Q: The target is a nucleotidyltransferase domain-containing protein from Rhizobium.

Target sequence: MRVATSEIPAGARAVLAIAKEVFGGHLQAVYLHGSAIAGGLRPQSDVDVLAIIDLPMTDSMRKCLLARLLEVSGRHPVLPGAPRCIELMVFLKDRLAAPVFPVCGEFIYGEWLRDSFEAGGLPVPHCDPDITLVLAQARQQALTLLGPAPGDLLAEVPAGDRTRSAGGAAGLACQSAWR

Starting minibinder: MVTKEQKEEIVLQKWLKRYDELKKEDPNLTVNEFLWIALNSFLDKYGLTVESLSFEDAEVFRNAMKEFRKIIYSQ

Structure prediction before any mutation:
């Protein structure tokens, strides 16, 4: 289904344009996901974008992409009239087709990291537990901004192949609100 | 009825308290290790997988994880 341009958040359009400039022909797909797809953007909701590339990022690409995102992303906390905060996760295509869990992002941008970036930090590959949730949700309900449908690139999370739990930590229950 | 936002706040507050308790017992505990345990404990307790979570429940966990990180990393 075609989505009207006015339904795509300005931040998502900006990220798409930036990704095209930085990655060129290596850019395989861009997806909008999260609250924008659920129809429930709250005033503080991020614009959540996934990008899929077929070649590992160089440090030059990382610096360029980071500088562009710092310019377009709204700061936290979001003020009336200000741009929304952007979350961008970039993944290597080959890692997604037959993923080894935990899945690592090639580049992750979020406003909770801005101070680190402004102090000279550079996004490098790392793995977060929420990546598994992001990929599963995007496979089901992401909006394609560029490239093939999410089901063509994003593998299902296997029922028996959960991410490894950390040794030594006690279990945690977060359950009462669901009952 | 509990709203999505209320679930997020309940999860967040329980996680902040539990993380603080576990960090005292194991000062080397990382945020990622904690969040993996928290997610897997919930999935195991209710017989769920990441794929079987409703979109709303998965979003609750994603939002709680983002806010958890914002709080912990600002310290």
């Amino acid at each position: 289904m075609r989505v009207a341009t006015s339904e795509i958040p300005a931040g998502a359009r900006a990220v798409l344009a930036i990704a095209k400039e930085v990655f060129g022909g290596h850019l395989q797909a861009v997806y909008l996901h999260g609250s924008a797809i659920a129809g429930g953007l709250r005033p503080q909701s991020d614009v959540d974008v996934l990008a899929i590339i077929d070649l590992p990022m160089t440090d030059s690409m990382r610096k360029c992409l980071l500088a562009r995102l710092l310019e377009v992303s709204g700061r936290h906390p979001v003020l009336p009239g200000a741009p929304r905060c952007i979350e961008l996760m970039v993944f290597l295509k080959d890692r997604l087709a037959a993923p080894v869990f935990p899945v690592c992002g090639e580049f992750i941008y979020g406003e909770w990291l801005r101070d680190s970036f402004e102090a000279g930090g550079l996004p490098v590959p790392h793995c977060d537990p929420d990546i598994t949730l992001v990929l599963a949700q995007a496979r089901q309900q992401a909006l394609t901004l560029l490239g093939p449908a999410p089901g063509d690139l994003l593998a299902e999370v296997p029922a028996g192949d959960r991410t490894r739990s950390a040794g030594g930590a006690a279990g945690l229950a977060c359950q009462s609100a669901w009952r | 009825m509990v709203t999505k936002e209320q679930k997020e706040e309940i999860v967040l507050q329980k996680w902040l308290k539990r993380y603080d308790e576990l960090k005292k017992e194991d000062p080397n505990l990382t945020v990622n290790e904690f969040l993996w345990i928290a997610l897997n404990s919930f999935l195991d307790k209710y017989g769920l997988t990441v794929e079987s979570l409703s979109f709303e429940d998965a979003e609750v966990f994603r939002n709680a994880m983002k806010e958890f990180r914002k709080i912990i990393y600002s310290q």

A: However plausible they look, all the structures and binding effects here are computed, not measured.

Q: The first variant has histidine in place of binder Asp57, which lies against target Trp178, and tyrosine in place of Lys70, which meets target His76. Should it go into affinity maturation?

A: Yes, it is predicted to boost binding, and it becomes the template. His57 finds no lasting partner, while Tyr70 keeps target His76 and adds Glu111 and Trp112. The broad ring may cover this patch better than lysine, though this pair alone cannot assign the credit.

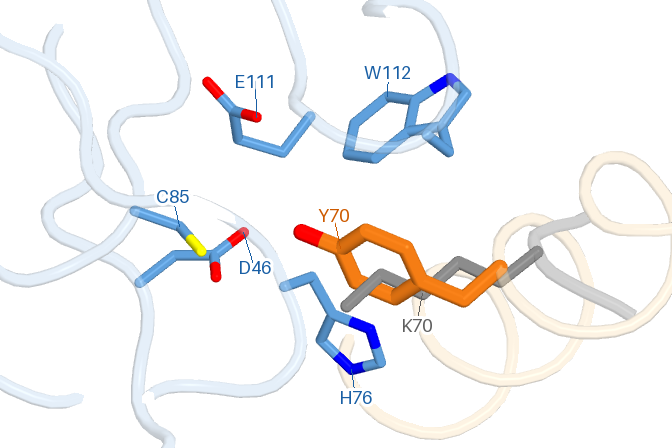
Tyrosine in place of Lys70 near target His76, Glu111 and Trp112, with the old side chain gray, the new one orange and target residues blue. The close-ups each come from a single predicted structure, whose polar contacts are dashed; the text goes by what most predictions agree on, which may be fewer bonds.

Q: Binder Trp36 rests on target Pro102, Asp128, Pro129 and Trp178, while Lys66 forms salt bridges with target Asp46, Asp48 and Glu87. With leucine in place of Trp36 and asparagine in place of Lys66, should we expect improvement?

A: No, expect a large decline, so the template stays. The binder repositions, Leu36 keeps only target Pro129, and Asn66 loses the salt bridges. Losing either the large ring or the positive charge could be responsible.

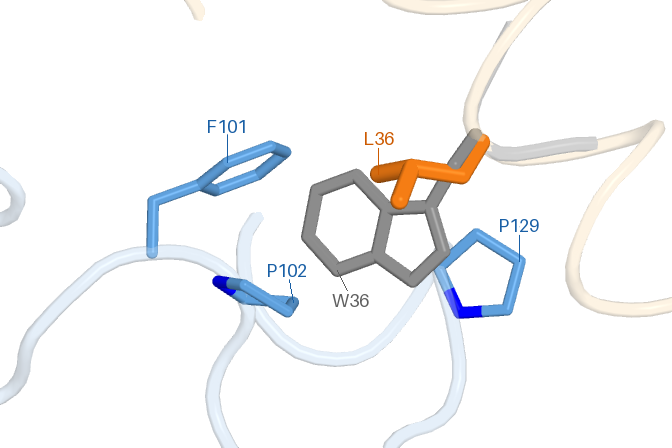
Leucine in place of Trp36 near target Phe101, Pro102 and Pro129, with the old binder laid onto the new pose.

Q: Binder Met65 sits against target Asp130 and Leu133. Is the variant with asparagine in place of Met65 a stronger binder?

A: Yes, it is predicted to be stronger and becomes the template. The binder settles differently, and Asn65 hydrogen-bonds to target Asp130. An amide can donate a hydrogen bond to a carboxylate where methionine cannot, which probably explains the gain.

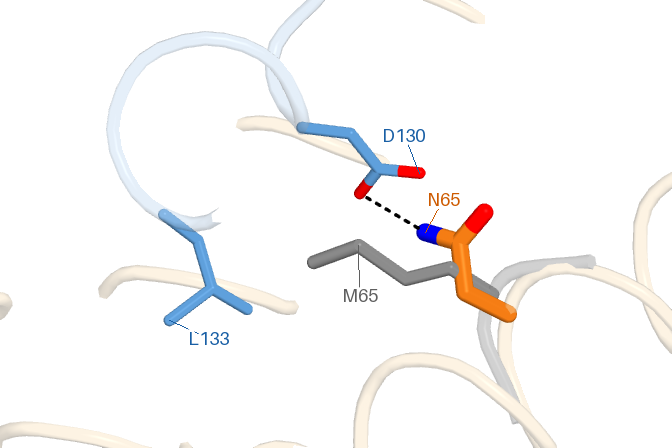
Asparagine in place of Met65, with target Asp130 and Leu133.

Q: Binder Glu5 forms a salt bridge with target Arg42, and Asn63 grazes target Ser35 and Arg42. Would histidine in place of Glu5 and tyrosine in place of Asn63 improve our hit?

A: No, the prediction is a setback, and we keep the template. Both new residues only skim target Arg42. The lost charge pair is a plausible cause, although Tyr63 may contribute.

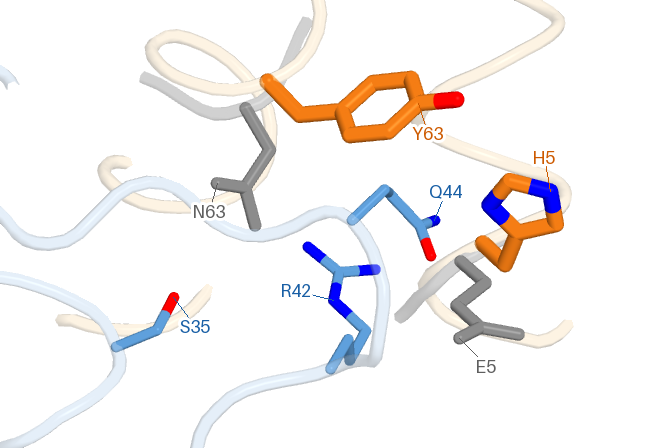
Histidine in place of Glu5 and tyrosine in place of Asn63, with target Ser35, Arg42 and Gln44.

Q: Binder Glu51 touches target Val157 and hydrogen-bonds to its backbone. Should methionine in place of Glu51, together with phenylalanine in place of Glu5, the partner of target Arg42, go into maturation?

A: No, the pair is predicted to undermine binding severely and is dropped. No reliable bound arrangement emerges, so there are no new contacts to interpret. Trading two acidic side chains for hydrophobic ones may remove useful polar interactions.

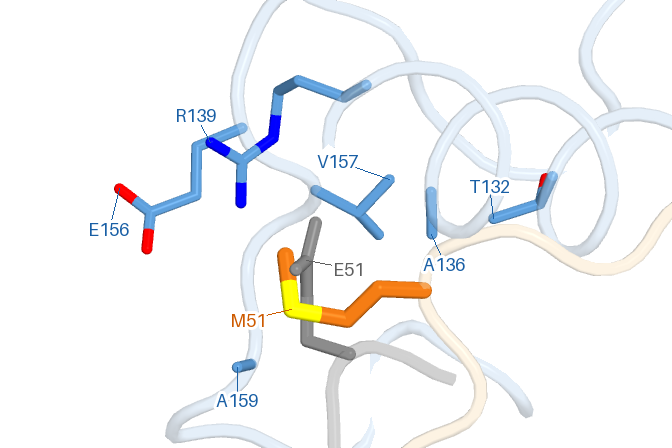
Methionine in place of Glu51, laid onto the earlier design's pose near target Arg139, Glu156 and Val157.

Q: Binder Leu43 brushes target Arg164, and Val50 nestles against target Thr132 and Leu133. With tryptophan in place of Leu43 and histidine in place of Val50, should we expect improvement?

A: No, expect a decline; the template stands. Trp43 meets target Arg162, and His50 contacts target Ala159 and Arg162 instead of valine's partners. Binder Glu51 also loses target Val157. The bulkier residues may displace this binder loop from its seat.

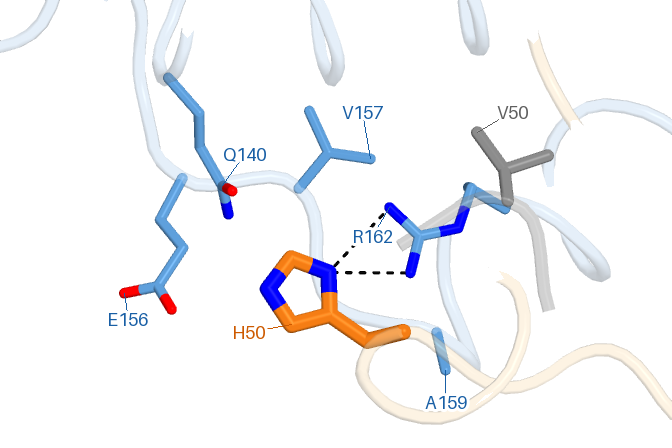
Histidine in place of Val50 near target Val157, Ala159 and Arg162, with the old binder laid onto the new pose.

Q: Binder Glu51 holds the backbone of target Val157, while Glu59 lightly touches target Gly34, Ser35 and Gly39. Is the variant with histidine in place of Glu51 and lysine in place of Glu59 stronger?

A: No, it is modelled as weaker and set aside. His51 keeps the hydrogen bond and also contacts target Glu156 and Ala159, while Lys59 grazes target Ser35 and Ala38. These contacts do not explain the decline.

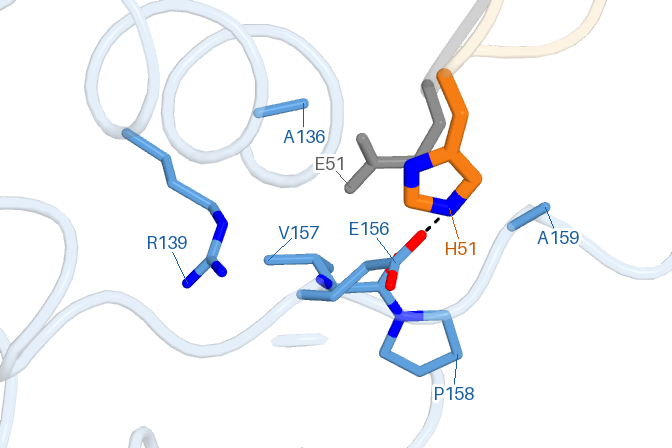
Histidine in place of Glu51, with target Arg139, Glu156, Val157 and Ala159.

Q: Binder His57 has no consistent contact with the target. Would restoring aspartate in place of His57 improve our hit?

A: No, it is predicted to be a lateral change, so His57 stays. The binder moves, and Asp57 only skims target Cys174 and Trp178. This position seems indifferent between the two residues, which suggests that Tyr70 supplied the first variant's gain.

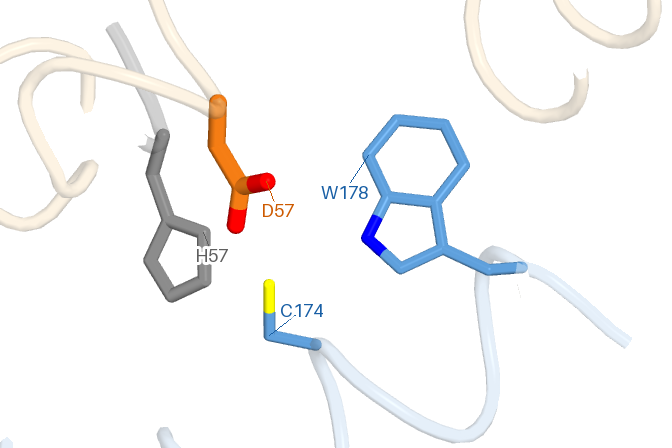
Aspartate in place of His57, with target Cys174 and Trp178.

Q: Binder Arg62 forms salt bridges with target Glu87 and Asp130 and lies along target Leu133 and Val134. Should threonine in place of Arg62 go into maturation?

A: No, it is predicted to weaken binding greatly, and the template is unchanged. The binder shifts, and Thr62 makes only glancing contact with target Asp130, Val134 and Gln137. Short, neutral threonine probably lacks both the reach and the charge this acidic site needs.

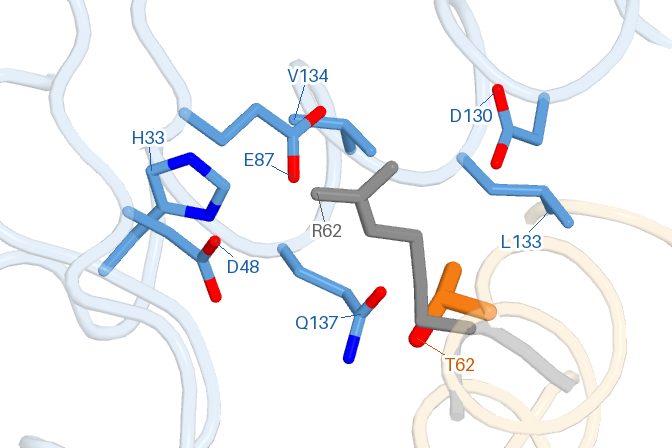
Threonine in place of Arg62, with target Glu87, Asp130, Leu133 and Val134.

Q: Binder Lys4 sits near the like-charged target Arg42, and Ala58 touches target Gln137. With aspartate in place of Lys4 and isoleucine in place of Ala58, should we expect improvement?

A: Yes, improvement is expected, and this becomes the template. Asp4 only grazes target Arg42, but the repulsion is gone. Ile58 spans target Leu133, Ala136 and Gln137. As the binder resettles, its Trp36 gains target Cys174 and Trp178. Charge relief and fuller hydrophobic packing could each help.

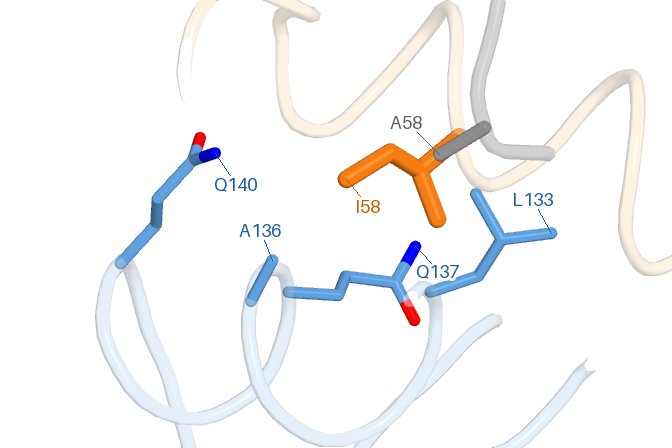
Isoleucine in place of Ala58, with target Leu133, Ala136, Gln137 and Gln140.

Q: Binder Ile58 fits against target Leu133, Ala136 and Gln137. Is the variant with leucine in place of Ile58 stronger?

A: No, it is predicted to be weaker, so isoleucine stays. Leu58 touches the same residues, but the binder shifts and its Trp36 loses target Cys174 and Trp178. The two side chains differ in branching rather than size, so shape here may govern how the rest of the binder sits.

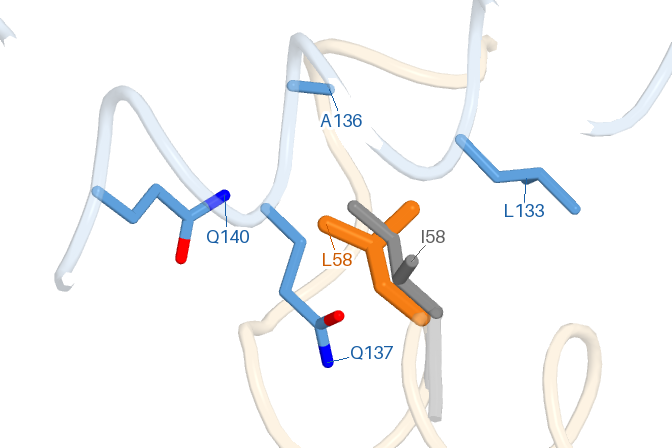
Leucine in place of Ile58, with target Leu133, Ala136, Gln137 and Gln140.

Q: Binder Leu35 makes faint contact with target Pro129. Would tyrosine in place of Leu35 improve our hit?

A: No, the prediction is a sideways move, and Leu35 is kept. Tyr35 leans on target Pro129 and hydrogen-bonds to target Asp130, but binder Asn65 loses its own bond to that aspartate. One donor appears simply to substitute for another.

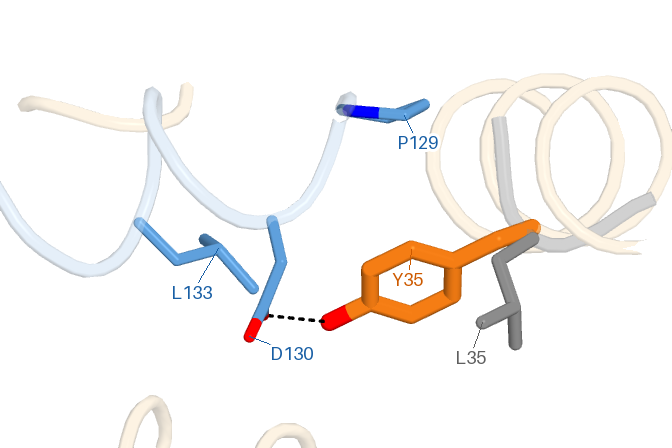
Tyrosine in place of Leu35, with target Pro129, Asp130 and Leu133.

Q: The backbone of binder Leu53 hydrogen-bonds to target Gln140, which binder Ser54 also brushes. Should glutamate in place of Leu53 and lysine in place of Ser54 go into maturation?

A: No, a steep loss of binding is predicted, so neither is kept. The complex has no dependable modelled arrangement, leaving the cause uncertain. Two new charges might unsettle the loop leading into the binder's third helix.

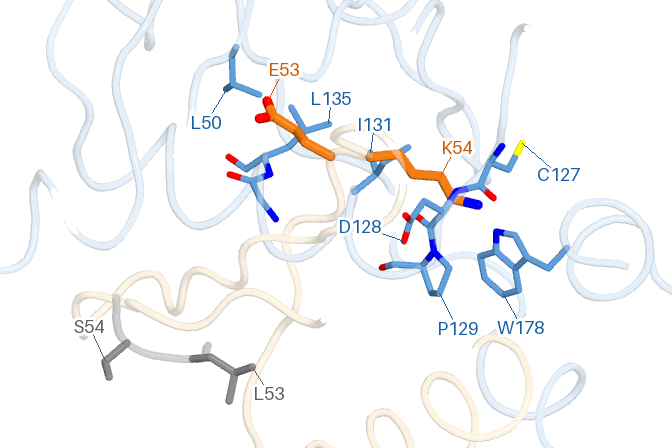
Glutamate in place of Leu53 and lysine in place of Ser54, laid onto the earlier design's pose, with target Asp128, Pro129, Val134 and Trp178.

Q: Binder Phe55 fits among target Gly34, Ile37, Ala38, Gln137, Gln140 and Gln141, and Asn65 hydrogen-bonds to target Asp130. With tyrosine in place of Phe55 and phenylalanine in place of Asn65, should we expect improvement?

A: No, expect a decline, leaving the template as it is. Tyr55 gains a hydrogen bond to the backbone of target Gly34 but loses target Ile37 and a backbone bond to Gln137. Phe65 covers target Pro129, Asp130 and Leu133 but has no donor for the aspartate. That fits the earlier preference for asparagine, though either replacement could be responsible.

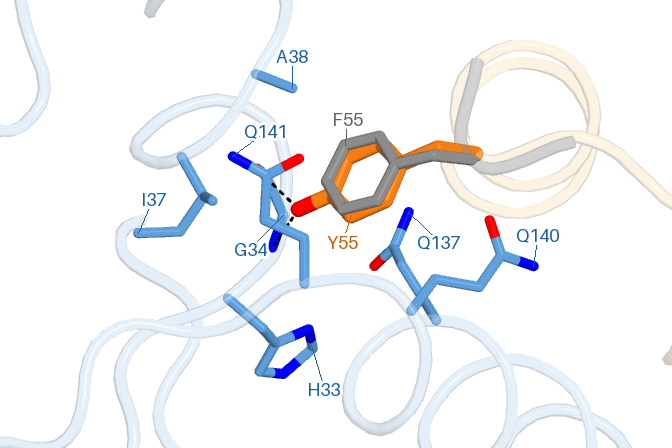
Tyrosine in place of Phe55, with target Gly34, Ile37, Ala38, Gln137 and Gln141.

Q: Binder Arg62 still pairs with target Glu87 and Asp130 and lies against target Leu133 and Val134. Is the variant with histidine in place of Arg62 stronger?

A: No, it is predicted to be much weaker and is dropped. The binder repositions, and His62 hydrogen-bonds to target Asp130 but forms neither salt bridge. As with threonine, a shorter, largely neutral side chain seems unable to do arginine's job.

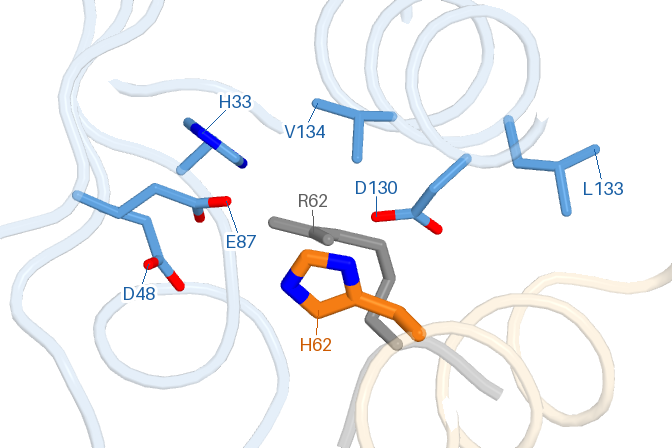
Histidine in place of Arg62, with target Glu87, Asp130, Leu133 and Val134.

Q: Which design comes out best overall?

A: The template carrying Asp4, His57, Ile58, Asn65 and Tyr70. It is predicted to bind far better than the starting design, with a confidently modelled interface.

Final sequence: MVTDEQKEEIVLQKWLKRYDELKKEDPNLTVNEFLWIALNSFLDKYGLTVESLSFEHIEVFRNANKEFRYIIYSQ

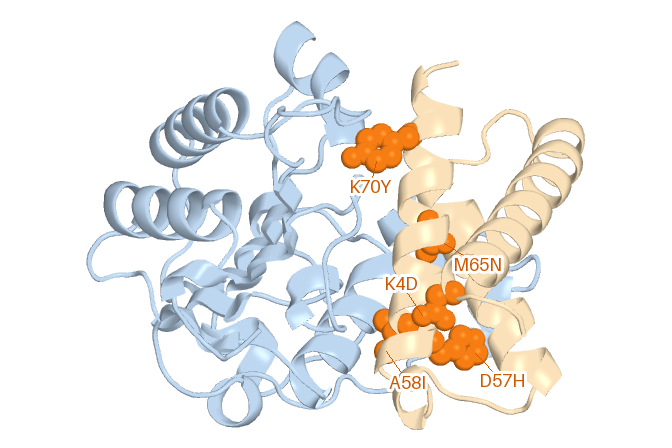
The whole final complex, with the target pale blue, the binder pale orange and side chains that differ from the start as orange spheres.

Q: What does this target want from a binder?

A: The predictions favor long, positive side chains on the binder's third helix facing the target's acidic residues. The clearest case is binder Arg62, bridging target Glu87 and Asp130; binder Lys66 likewise engages target Asp46, Asp48 and Glu87. They also favor a hydrogen-bond donor for target Asp130, supplied by binder Asn65, and shape-matched isoleucine at binder position 58 against target Leu133 and Ala136.

Evidence from paired replacements is less direct. It favors aromatic rings at binder Trp36, beside target Pro129 and Trp178; at binder Phe55, beside target Ile37 and Gln137; and at binder Tyr70, beside target His76 and Trp112. It also favors acidic residues, such as binder Glu5, near target Arg42.

The predictions argue against shortening binder Arg62 or using leucine at position 58, and more tentatively against shrinking Trp36, neutralizing Lys66 or remodelling the binder loop from Val50 to Ser54. An added contact is not expected to help when it merely displaces an existing one.